The target is a pyruvate phosphate dikinase, PEP/pyruvate binding domain protein, from Rhodobacterales.

Target sequence: MQKLVVLPPVQLITADAPMSAAVYGGRAKCLQRLIRLDLPIPQTVALSFDAVRGIAAGRMPDIPSLMAPFGHAPLLSVRPSSLDPDWGGPSAILNIGMNEERHEALSMTAGPVAATSLYLRFIQCYAIHVARLDPDAFVLPEEPSRAALRAMLAAYESETDEPFPQDPAVQLAEVLRSMARTWEGTTARLLRQAKGAPPMPGWAWWCRRWPWAWGAARAARA

Starting minibinder sequence: SKYKKSLLDIVEGIIEMVEQIHQVDEEDINILQLIHKKLKKEHPEHELFDAFTDLYNAIREGDDPEKAMRLFEKLKDKYEEYYNQ

A model of the two together, with the target as the first chain:
């Protein structure tokens, strides 16, 4: 009996990780190639096609285990891999993990204006795309300020009866759930309207350490 | 390292990465920027670096998809030229 290699639903992309494009998508495999070339690729965890389908069905992976490779206080992005841009799938969601603690830390390294802008944009994106709130209640100000930040946090609490989530694991779980449901609904609708179109292959998603060094270094350049 | 890291291998990897992009987002641009910075340090006068630089700038600007496609084809053609030597 051959020993079977079971590919995990959540896979840290390293040079030697067992990876298949059939399981994680061609983009995840491409990132592994770039890592093998010693290119400066941010830490990335791939979710298999089956993992994304499971999330849409209510089977959330262990979020603390998924986050563990990223270390202390990371800012993360989640990015769906789309094979066809005409499908209108969900966009990447950036700055997951942004909260009061991270805002304070980024204010010290990148400056308060840049840090506040990132936080406002994350609250807006989360409110509209994850919590499905009215976009007119979450308009970005012309100038980022602590007053504008407090106002947007208060708007979120007013709309949901809960404070804006401060726990990165809660944020990530809700992002994954929302994106997976949106993606499965869009795919099913397109397949029904195409009538007889071949089944679309699944898509891999990435949970990636957002390279705060990129944003912080540019914003801190003064 | 046990993996080959030649400039040709890196450019082949860039080509594969760009072929996988259907809609460019900020993360794609940031990854390309990091690669561009590395190659600028290591191969600043190579024709493949020049071709990649032109493509990277067109992708970053994002206002002329036809120009970006032409520059991508030029990068692939230049890569094949060196690969066949």
């Amino acid at each position: 009996m051959q020993k079977l290699v079971v590919l995990p639903p959540v896979q840290l992309i390293t040079a030697d990780a067992p990876m298949s494009a059939a399981v994680y998508g061609g983009r995840a495999k491409c990132l592994q190639r770039l890592i093998r070339l010693d290119l400066p690729i941010p830490q990335t965890v791939a979710l298999s096609f089956d993992a994304v389908r499971g999330i849409a069905a209510g089977r959330m992976p262990d979020i603390p285990s998924l986050m563990a490779p990223f270390g202390h206080a990371p800012l993360l992005s989640v990015r769906p891999s789309s094979l066809d841009p005409d499908w209108g799938g969900p966009s990447a969601i950036l700055n997951i993990g942004m909260n009061e603690e991270r805002h304070e830390a980024l204010s010290m390294t990148a400056g308060p204006v840049a840090a506040t802008s990132l936080y406002l944009r994350f609250i807006q994106c989360y409110a509209i795309h994850v919590a499905r709130l009215d976009p007119d209640a979450f308009v970005l100000p012309e100038e980022p300020s602590r007053a504008a930040l407090r106002a947007m946090l208060a708007a979120y609490e007013s709309e949901t009866d809960e404070p804006f989530p401060q726990d990165p694991a809660v944020q990530l779980a809700e992002v994954l759930r929302s994106m997976a449901r949106t993606w499965e609904g869009t795919t099913a609708r397109l397949l029904r309207q195409a009538k007889g179109a071949p089944p679309m292959p699944g898509w891999a998603w990435w949970c990636r350490r957002w390279p705060w060094a990129w944003g912080a270094a540019r914003a801190a350049r003064a | 390292s046990k993996y080959k890291k030649s400039l040709l291998d890196i450019v082949e990897g860039i080509i594969e990465m760009v072929e996988q992009i259907h809609q460019v987002d900020e993360e794609d641009i940031n990854i390309l920027q990091l690669i561009h910075k590395k190659l600028k340090k290591e191969h600043p006068e190579h024709e493949l670096f020049d071709a990649f630089t032109d493509l990277y700038n067109a992708i970053r600007e994002g206002d002329d998809p036809e120009k970006a496609m032409r520059l991508f084809e030029k990068l692939k053609d230049k890569y094949e030229e060196y690969y066949n030597q």

Nothing here rests on binding measurements: every structure and every outcome is a prediction.

## Position 22

What happens with H22→W, in the loop between the binder's first two helices?

The mutant ranks about level with the starting design, which remains the running best. Histidine lies against target L83 and P85 and hydrogen-bonds to the L83 backbone. Tryptophan rests on target S82 and P85 and bonds to the P85 backbone instead, apparently an even trade.

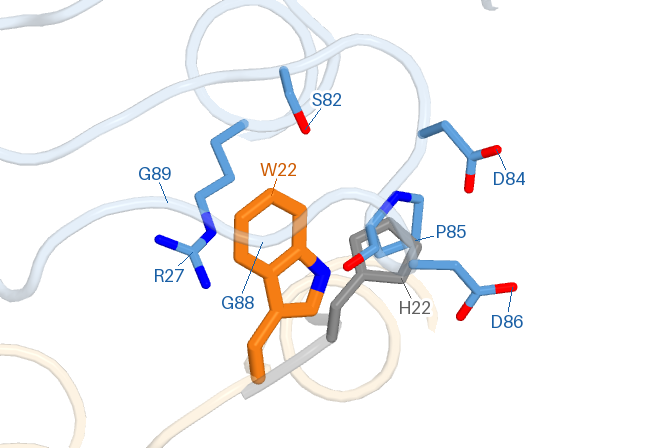
H22→W near target S82, D84 and P85, with the old side chain gray, the new one orange and target residues blue. Dashes in these pictures mark polar contacts in a single prediction; the discussion ignores those that don't recur across predictions.

## Positions 27 and 31

How do E27→N and I31→T fare together in the binder's second helix?

They rank far worse and are dropped. E27 had hydrogen-bonded to target S77, paired with R208 and leaned on W210, while I31 only grazed target L31, I41, P42 and R208. The mutant has no reliable pose, so its contacts are unknown. Losing the charge, the hydrophobic bulk or both could be responsible.

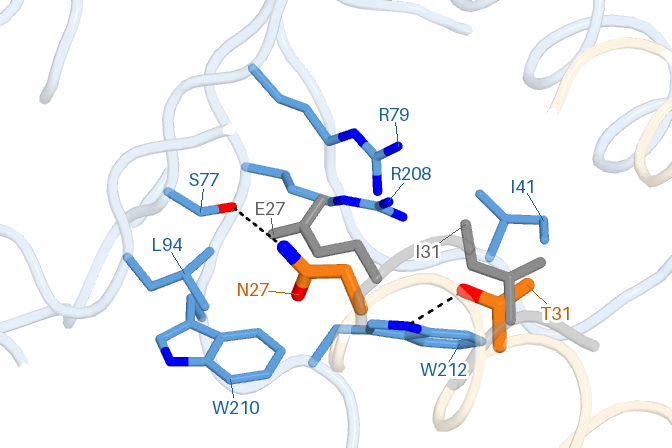
E27→N and I31→T with target I41, S77, R79, R208 and W210.

## Positions 16 and 21

What do E16→D and I21→M do in the binder's first helix?

The pair is expected to enhance affinity, and the mutant becomes the running best. Aspartate keeps glutamate's contact with target C30 and its salt bridge to R33, while methionine, like isoleucine, just brushes target R27. Binder M17 gains contact with C30, but binder Q20 loses its hold on R27 and H22 its backbone hydrogen bond. These shifts do not clearly explain the gain, and neither mutation can be credited alone.

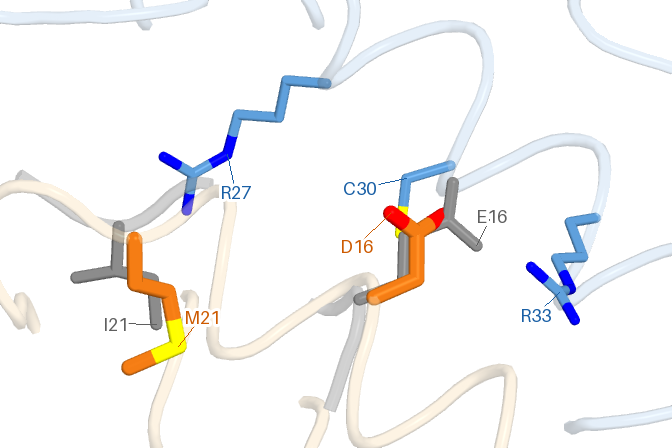
E16→D and I21→M beside target R27, C30 and R33.

## Position 9

What is the effect of D9→W, earlier in the same helix?

Predicted affinity falls sharply, and the running best stands. Aspartate only skims target L37, and with tryptophan no dependable pose emerges. The large ring may crowd this edge of the interface, but there are no contacts to confirm it.

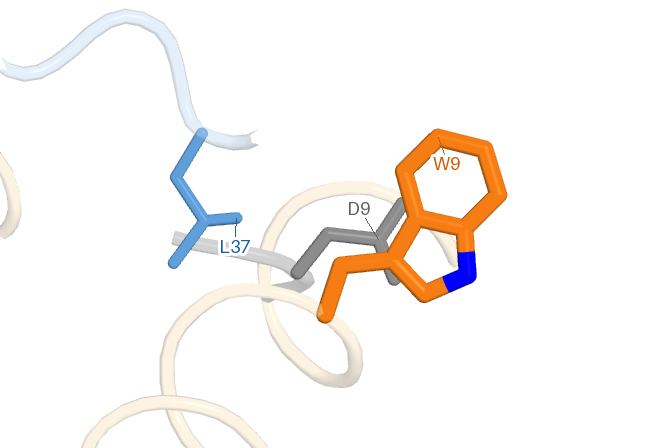
D9→W next to target L37.

## Position 27

How does the binder respond to E27→A?

It ranks worse, so glutamate stays. In the running best, E27 hydrogen-bonds to target S77 and W206 and lies against L94 and W206. Alanine touches only target W210. A methyl group probably offers too little reach and no polar partner for this patch.

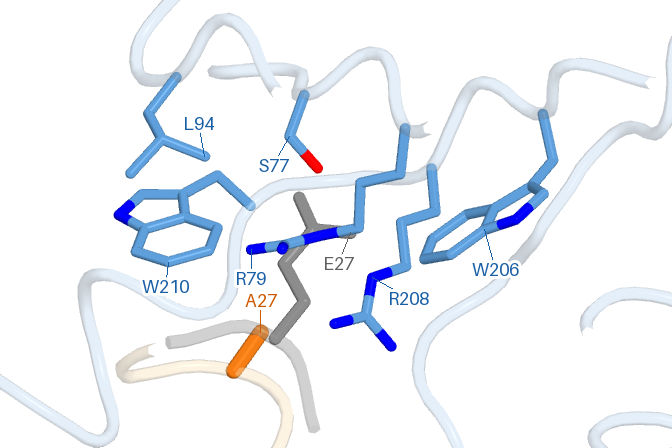
E27→A among target S77, L94, W206 and W210.

## Positions 33 and 61

What comes of Q33→I in the binder's second helix with E61→V in its third?

The mutant is expected to reduce affinity and is set aside. Neither position has a lasting target contact before or after, so the interface does not explain the result. Both new residues branch at the beta carbon, which generally suits helices less well and might unsettle the binder.

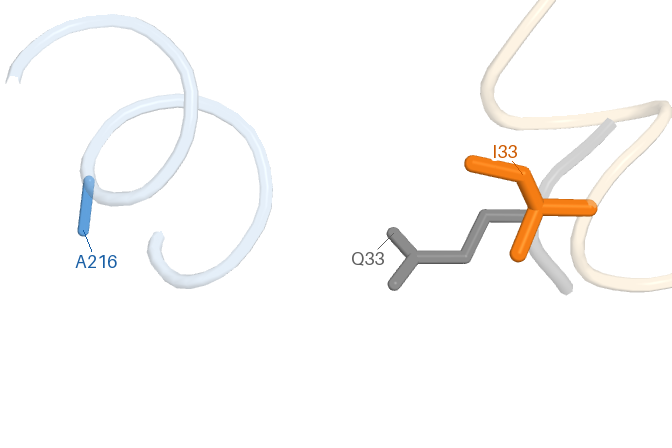
Q33→I with target A216.

## Position 27 with aspartate

What if the acid is shortened by E27→D?

The ranking hardly moves, and the running best is kept. Aspartate gives up glutamate's contacts with target S77, L94 and W206, but forms a salt bridge with R208 and rests on W210. The new charge pairing seems to supply compensation that alanine could not.

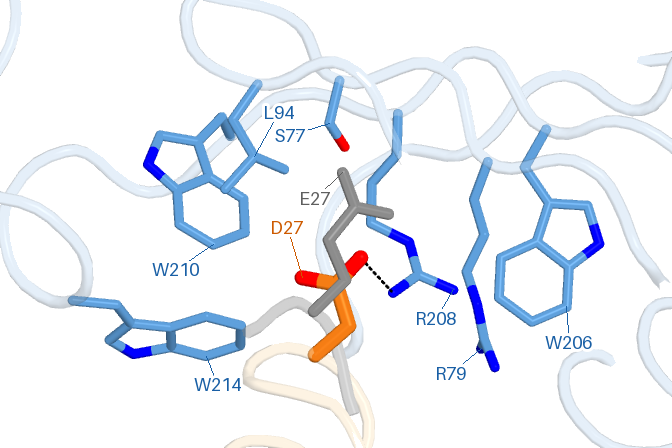
E27→D with target S77, W206, R208 and W210.

## Position 35

What does I35→L change in the binder's second helix?

This mutant ranks better and takes over as the running best, keeping D16 and M21. Isoleucine touches target L39, whereas leucine reaches both L34 and L39. The two side chains are the same size, so the benefit probably comes from a shape better matched to this hydrophobic patch. Farther away, binder Y3 settles against target A15, and binder K5 gains a salt bridge to target D38.

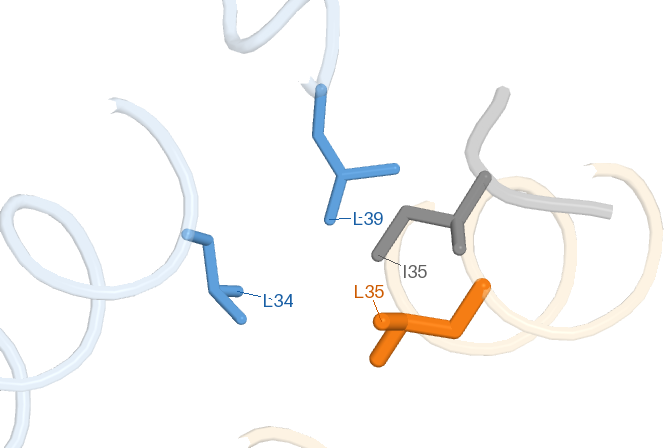
I35→L facing target L34 and L39.

## Position 23

How does Q23→S play out in the loop after the binder's first helix?

Expected affinity is essentially unchanged, and the mutation is not adopted. Glutamine grazes target R27 and serine grazes target S91, so neither appears to contribute much here. Binder E26 also loses its salt bridge to target R218, at no evident cost.

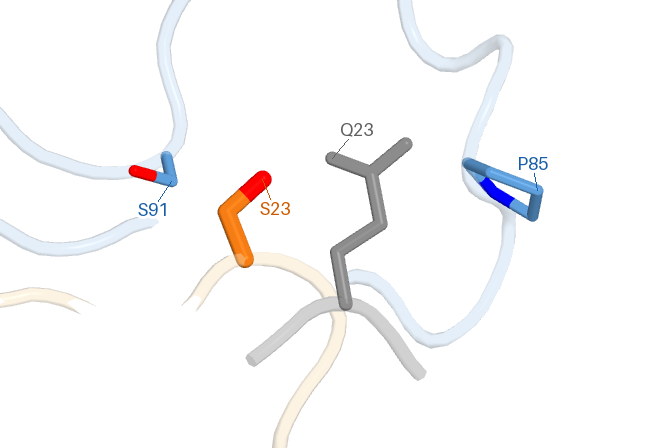
Q23→S near target P85 and S91.

## Positions 5 and 31

What follows from K5→E in the binder's opening loop and I31→K in its second helix?

The mutant ranks far worse and is discarded. K5 had paired with target D38 and I31 had rested on target W214, but no trustworthy pose remains. Glutamate could repel D38, and lysine could bring a charge into hydrophobic surroundings near target arginines. The two effects cannot be separated.

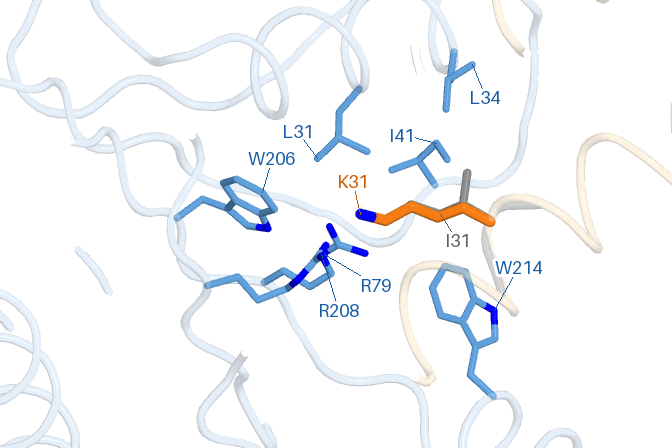
I31→K, with the mutant laid onto the earlier design's pose, near target L31, I41, R208 and W214.

## Position 27 with tyrosine

Where does E27→Y leave the binder?

It ranks much the same, so the running best holds. Glutamate in this design hydrogen-bonds to target S77 and forms salt bridges with R79 and R208. Tyrosine instead lies against those arginines and W210, while binder Q20 loses a hydrogen bond to target R27. Aromatic rings can stack on arginine, so broad packing may substitute for the charge.

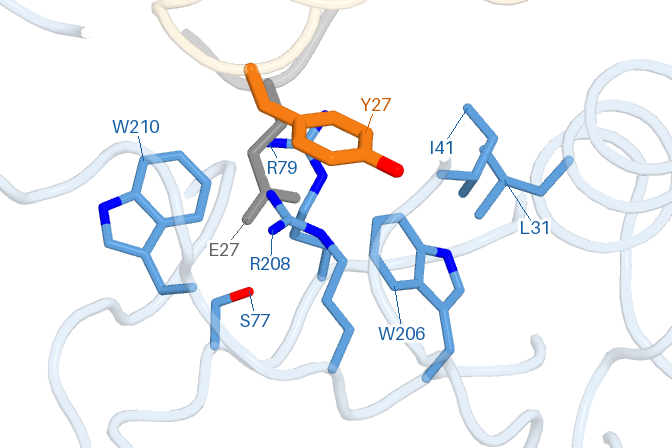
E27→Y with target S77, R79, R208 and W210.

## Positions 26 and 35

How do E26→D and L35→F combine in the binder's second helix?

Together they are expected to reduce affinity, and neither is kept. Aspartate still touches target W210 but lacks glutamate's salt bridge to R218. Phenylalanine meets target L34 and L39, as leucine does. Since the R218 bridge vanished harmlessly with Q23→S, a poorer fit of the ring is plausible, though untested alone.

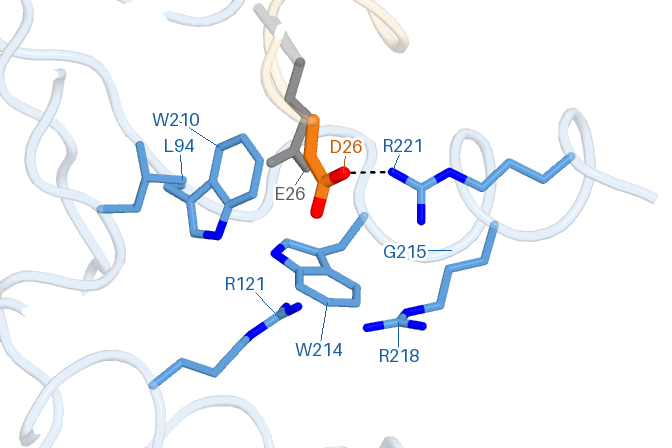
E26→D near target W210 and R218.

## Positions 38 and 60

What results from K38→Y in the binder's second helix and R60→N in its third?

A large drop in affinity is predicted, leaving the running best in place. Tyrosine touches target L39 and P40 but loses lysine's hydrogen bond to the L37 backbone. Asparagine bonds to target R218, where arginine had no stable contact. Other contacts appear, yet binder Y3 loses its backbone bond to target A15, binder D16 leaves target C30, and binder L35 leaves target L34. These scattered losses may outweigh the gains.

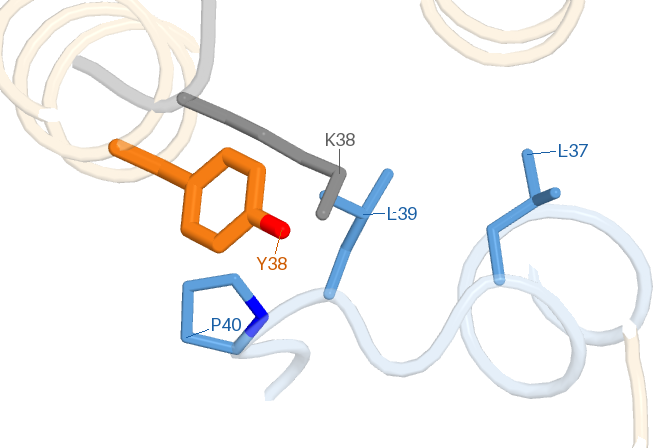
K38→Y beside target L37, L39 and P40.

## Positions 27 and 38

What about E27→N paired with K38→L?

The combination ranks worse and is not carried forward. Asparagine hydrogen-bonds to target R208 and touches W210, but lacks glutamate's salt bridges and its bond to S77. Leucine keeps lysine's contact with target L39 but cannot bond to the L37 backbone through its side chain. Either loss could matter, as could binder Q20 slipping off target C30.

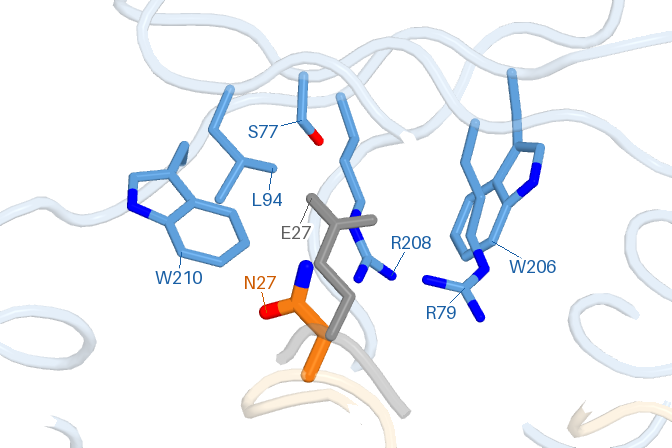
E27→N with target S77, R79, R208 and W210.

## Positions 33 and 35

How does the binder's second helix respond to Q33→W and L35→V?

The mutant is expected to reduce affinity greatly and is dropped. Tryptophan reaches target A213, where glutamine had no lasting partner. Valine keeps target L39 but loses L34, echoing the earlier isoleucine. Binder K38 also moves its hydrogen bond from the backbone of target L37 to that of D38. An underfilled leucine patch is a reasonable suspect, but tryptophan may share the blame.

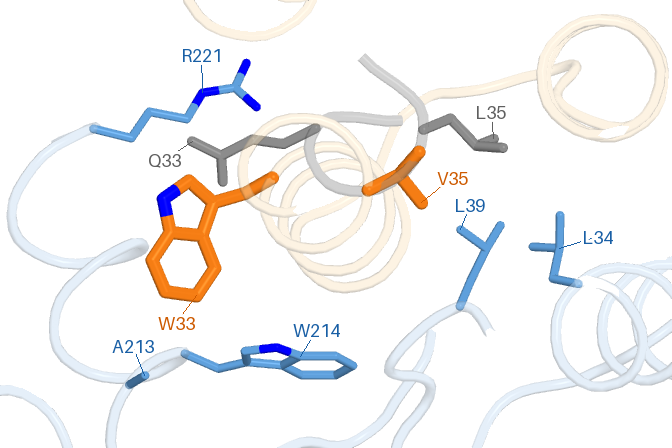
L35→V and Q33→W with target L34, L39 and A213.

## Positions 5 and 16

What happens to the binder with K5→F and D16→S?

It ranks far worse, and the running best is unchanged. Phenylalanine lies on target R36 and L37 in place of lysine's salt bridge to D38. Serine scarcely reaches target C30 and R33, giving up aspartate's pairing with that arginine. Binder Y3 also loses its bonds to target A15 and D16, suggesting that the new packing cannot make up for so much lost polar anchoring.

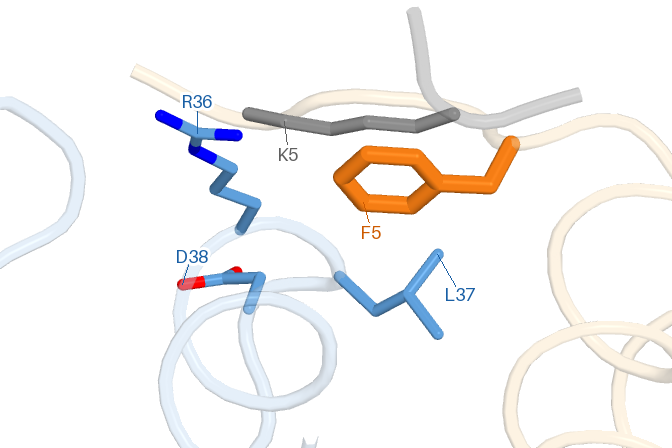
K5→F near target R36, L37 and D38.

## Positions 17 and 28

What do M17→F in the binder's first helix and D28→N in its second bring?

This mutant is expected to enhance affinity and becomes the running best. Methionine touches target C30, while phenylalanine spans C30 and L34. Asparagine replaces aspartate's salt bridges to target R27 and R79 with a hydrogen bond to R27. The pose shifts, and binder E26 moves from target R218 to L94. Fuller hydrophobic packing may drive the gain, but neither mutation is tested alone.

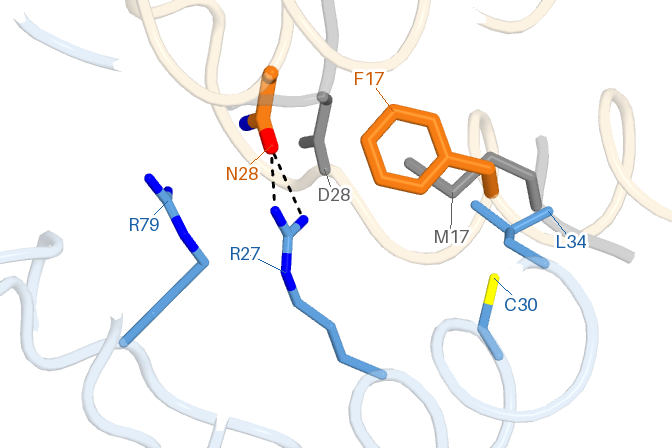
M17→F and D28→N with target R27, C30, L34 and R79.

## Positions 3 and 27

How do Y3→W in the binder's opening loop and E27→F fare?

They rank worse, so neither is retained. Tyrosine had rested on target A15 and R36 and hydrogen-bonded to D16 and the A15 backbone; tryptophan holds no steady contact. Phenylalanine trades glutamate's polar bonds for packing on target P42, R79, R208 and W210. The pose shifts, and binder K5 leaves target L37 and D38. Because tyrosine was tolerated at position 27, the detached loop seems the likelier cause, though this remains an inference.

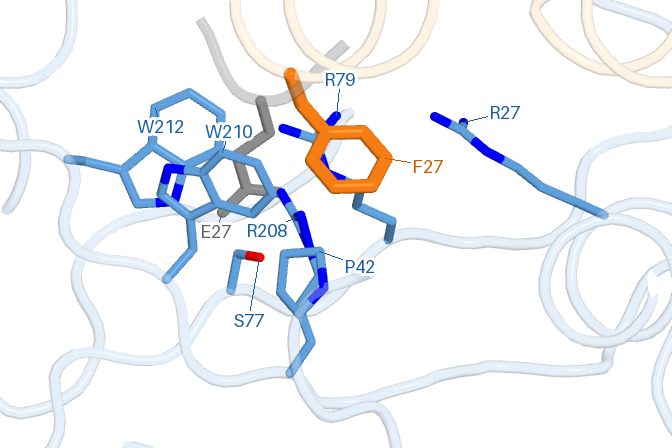
E27→F among target P42, R79, R208 and W210.

## The overall best

The best design carries E16→D, I21→M, I35→L, M17→F and D28→N. It ranks far better than the starting design, and its interface is predicted with confidence.

Final sequence: SKYKKSLLDIVEGIIDFVEQMHQVDEENINILQLLHKKLKKEHPEHELFDAFTDLYNAIREGDDPEKAMRLFEKLKDKYEEYYNQ

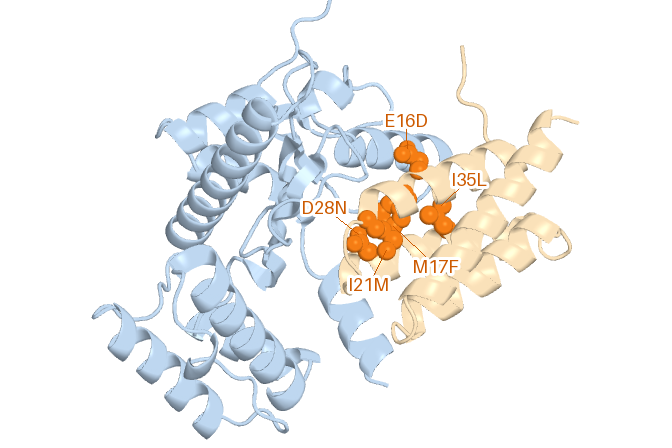
The final complex, with the target pale blue, the binder pale orange and side chains that differ from the start shown as orange spheres.

## What this target wants

The predictions favor hydrophobic side chains over target C30, L34 and L39. Leucine at binder position 35 has the clearest support, with F17 beside target C30 and L34 and binder I31 against target I41 and W212.

Polar contacts surround this packing. Binder Y3 holds target A15 and D16, binder K5 pairs with target D38, and binder K38 bonds to the backbone of target L37. Acids at binder positions 12 and 16 meet target R33, while binder D25 and E27 meet target R79 and, for E27, R208. Position 27 also accepts aspartate or tyrosine, position 28 can be neutral when accompanied by F17, and positions 22 and 23 tolerate the changes tried.

The predictions argue against tryptophan at binder position 9 and alanine at 27. With less certainty, since these mutations come in pairs, they also disfavor replacing binder Y3, K5, Q33 or K38, removing the acid at 16, making 31 polar, or giving 35 a smaller or larger side chain than leucine.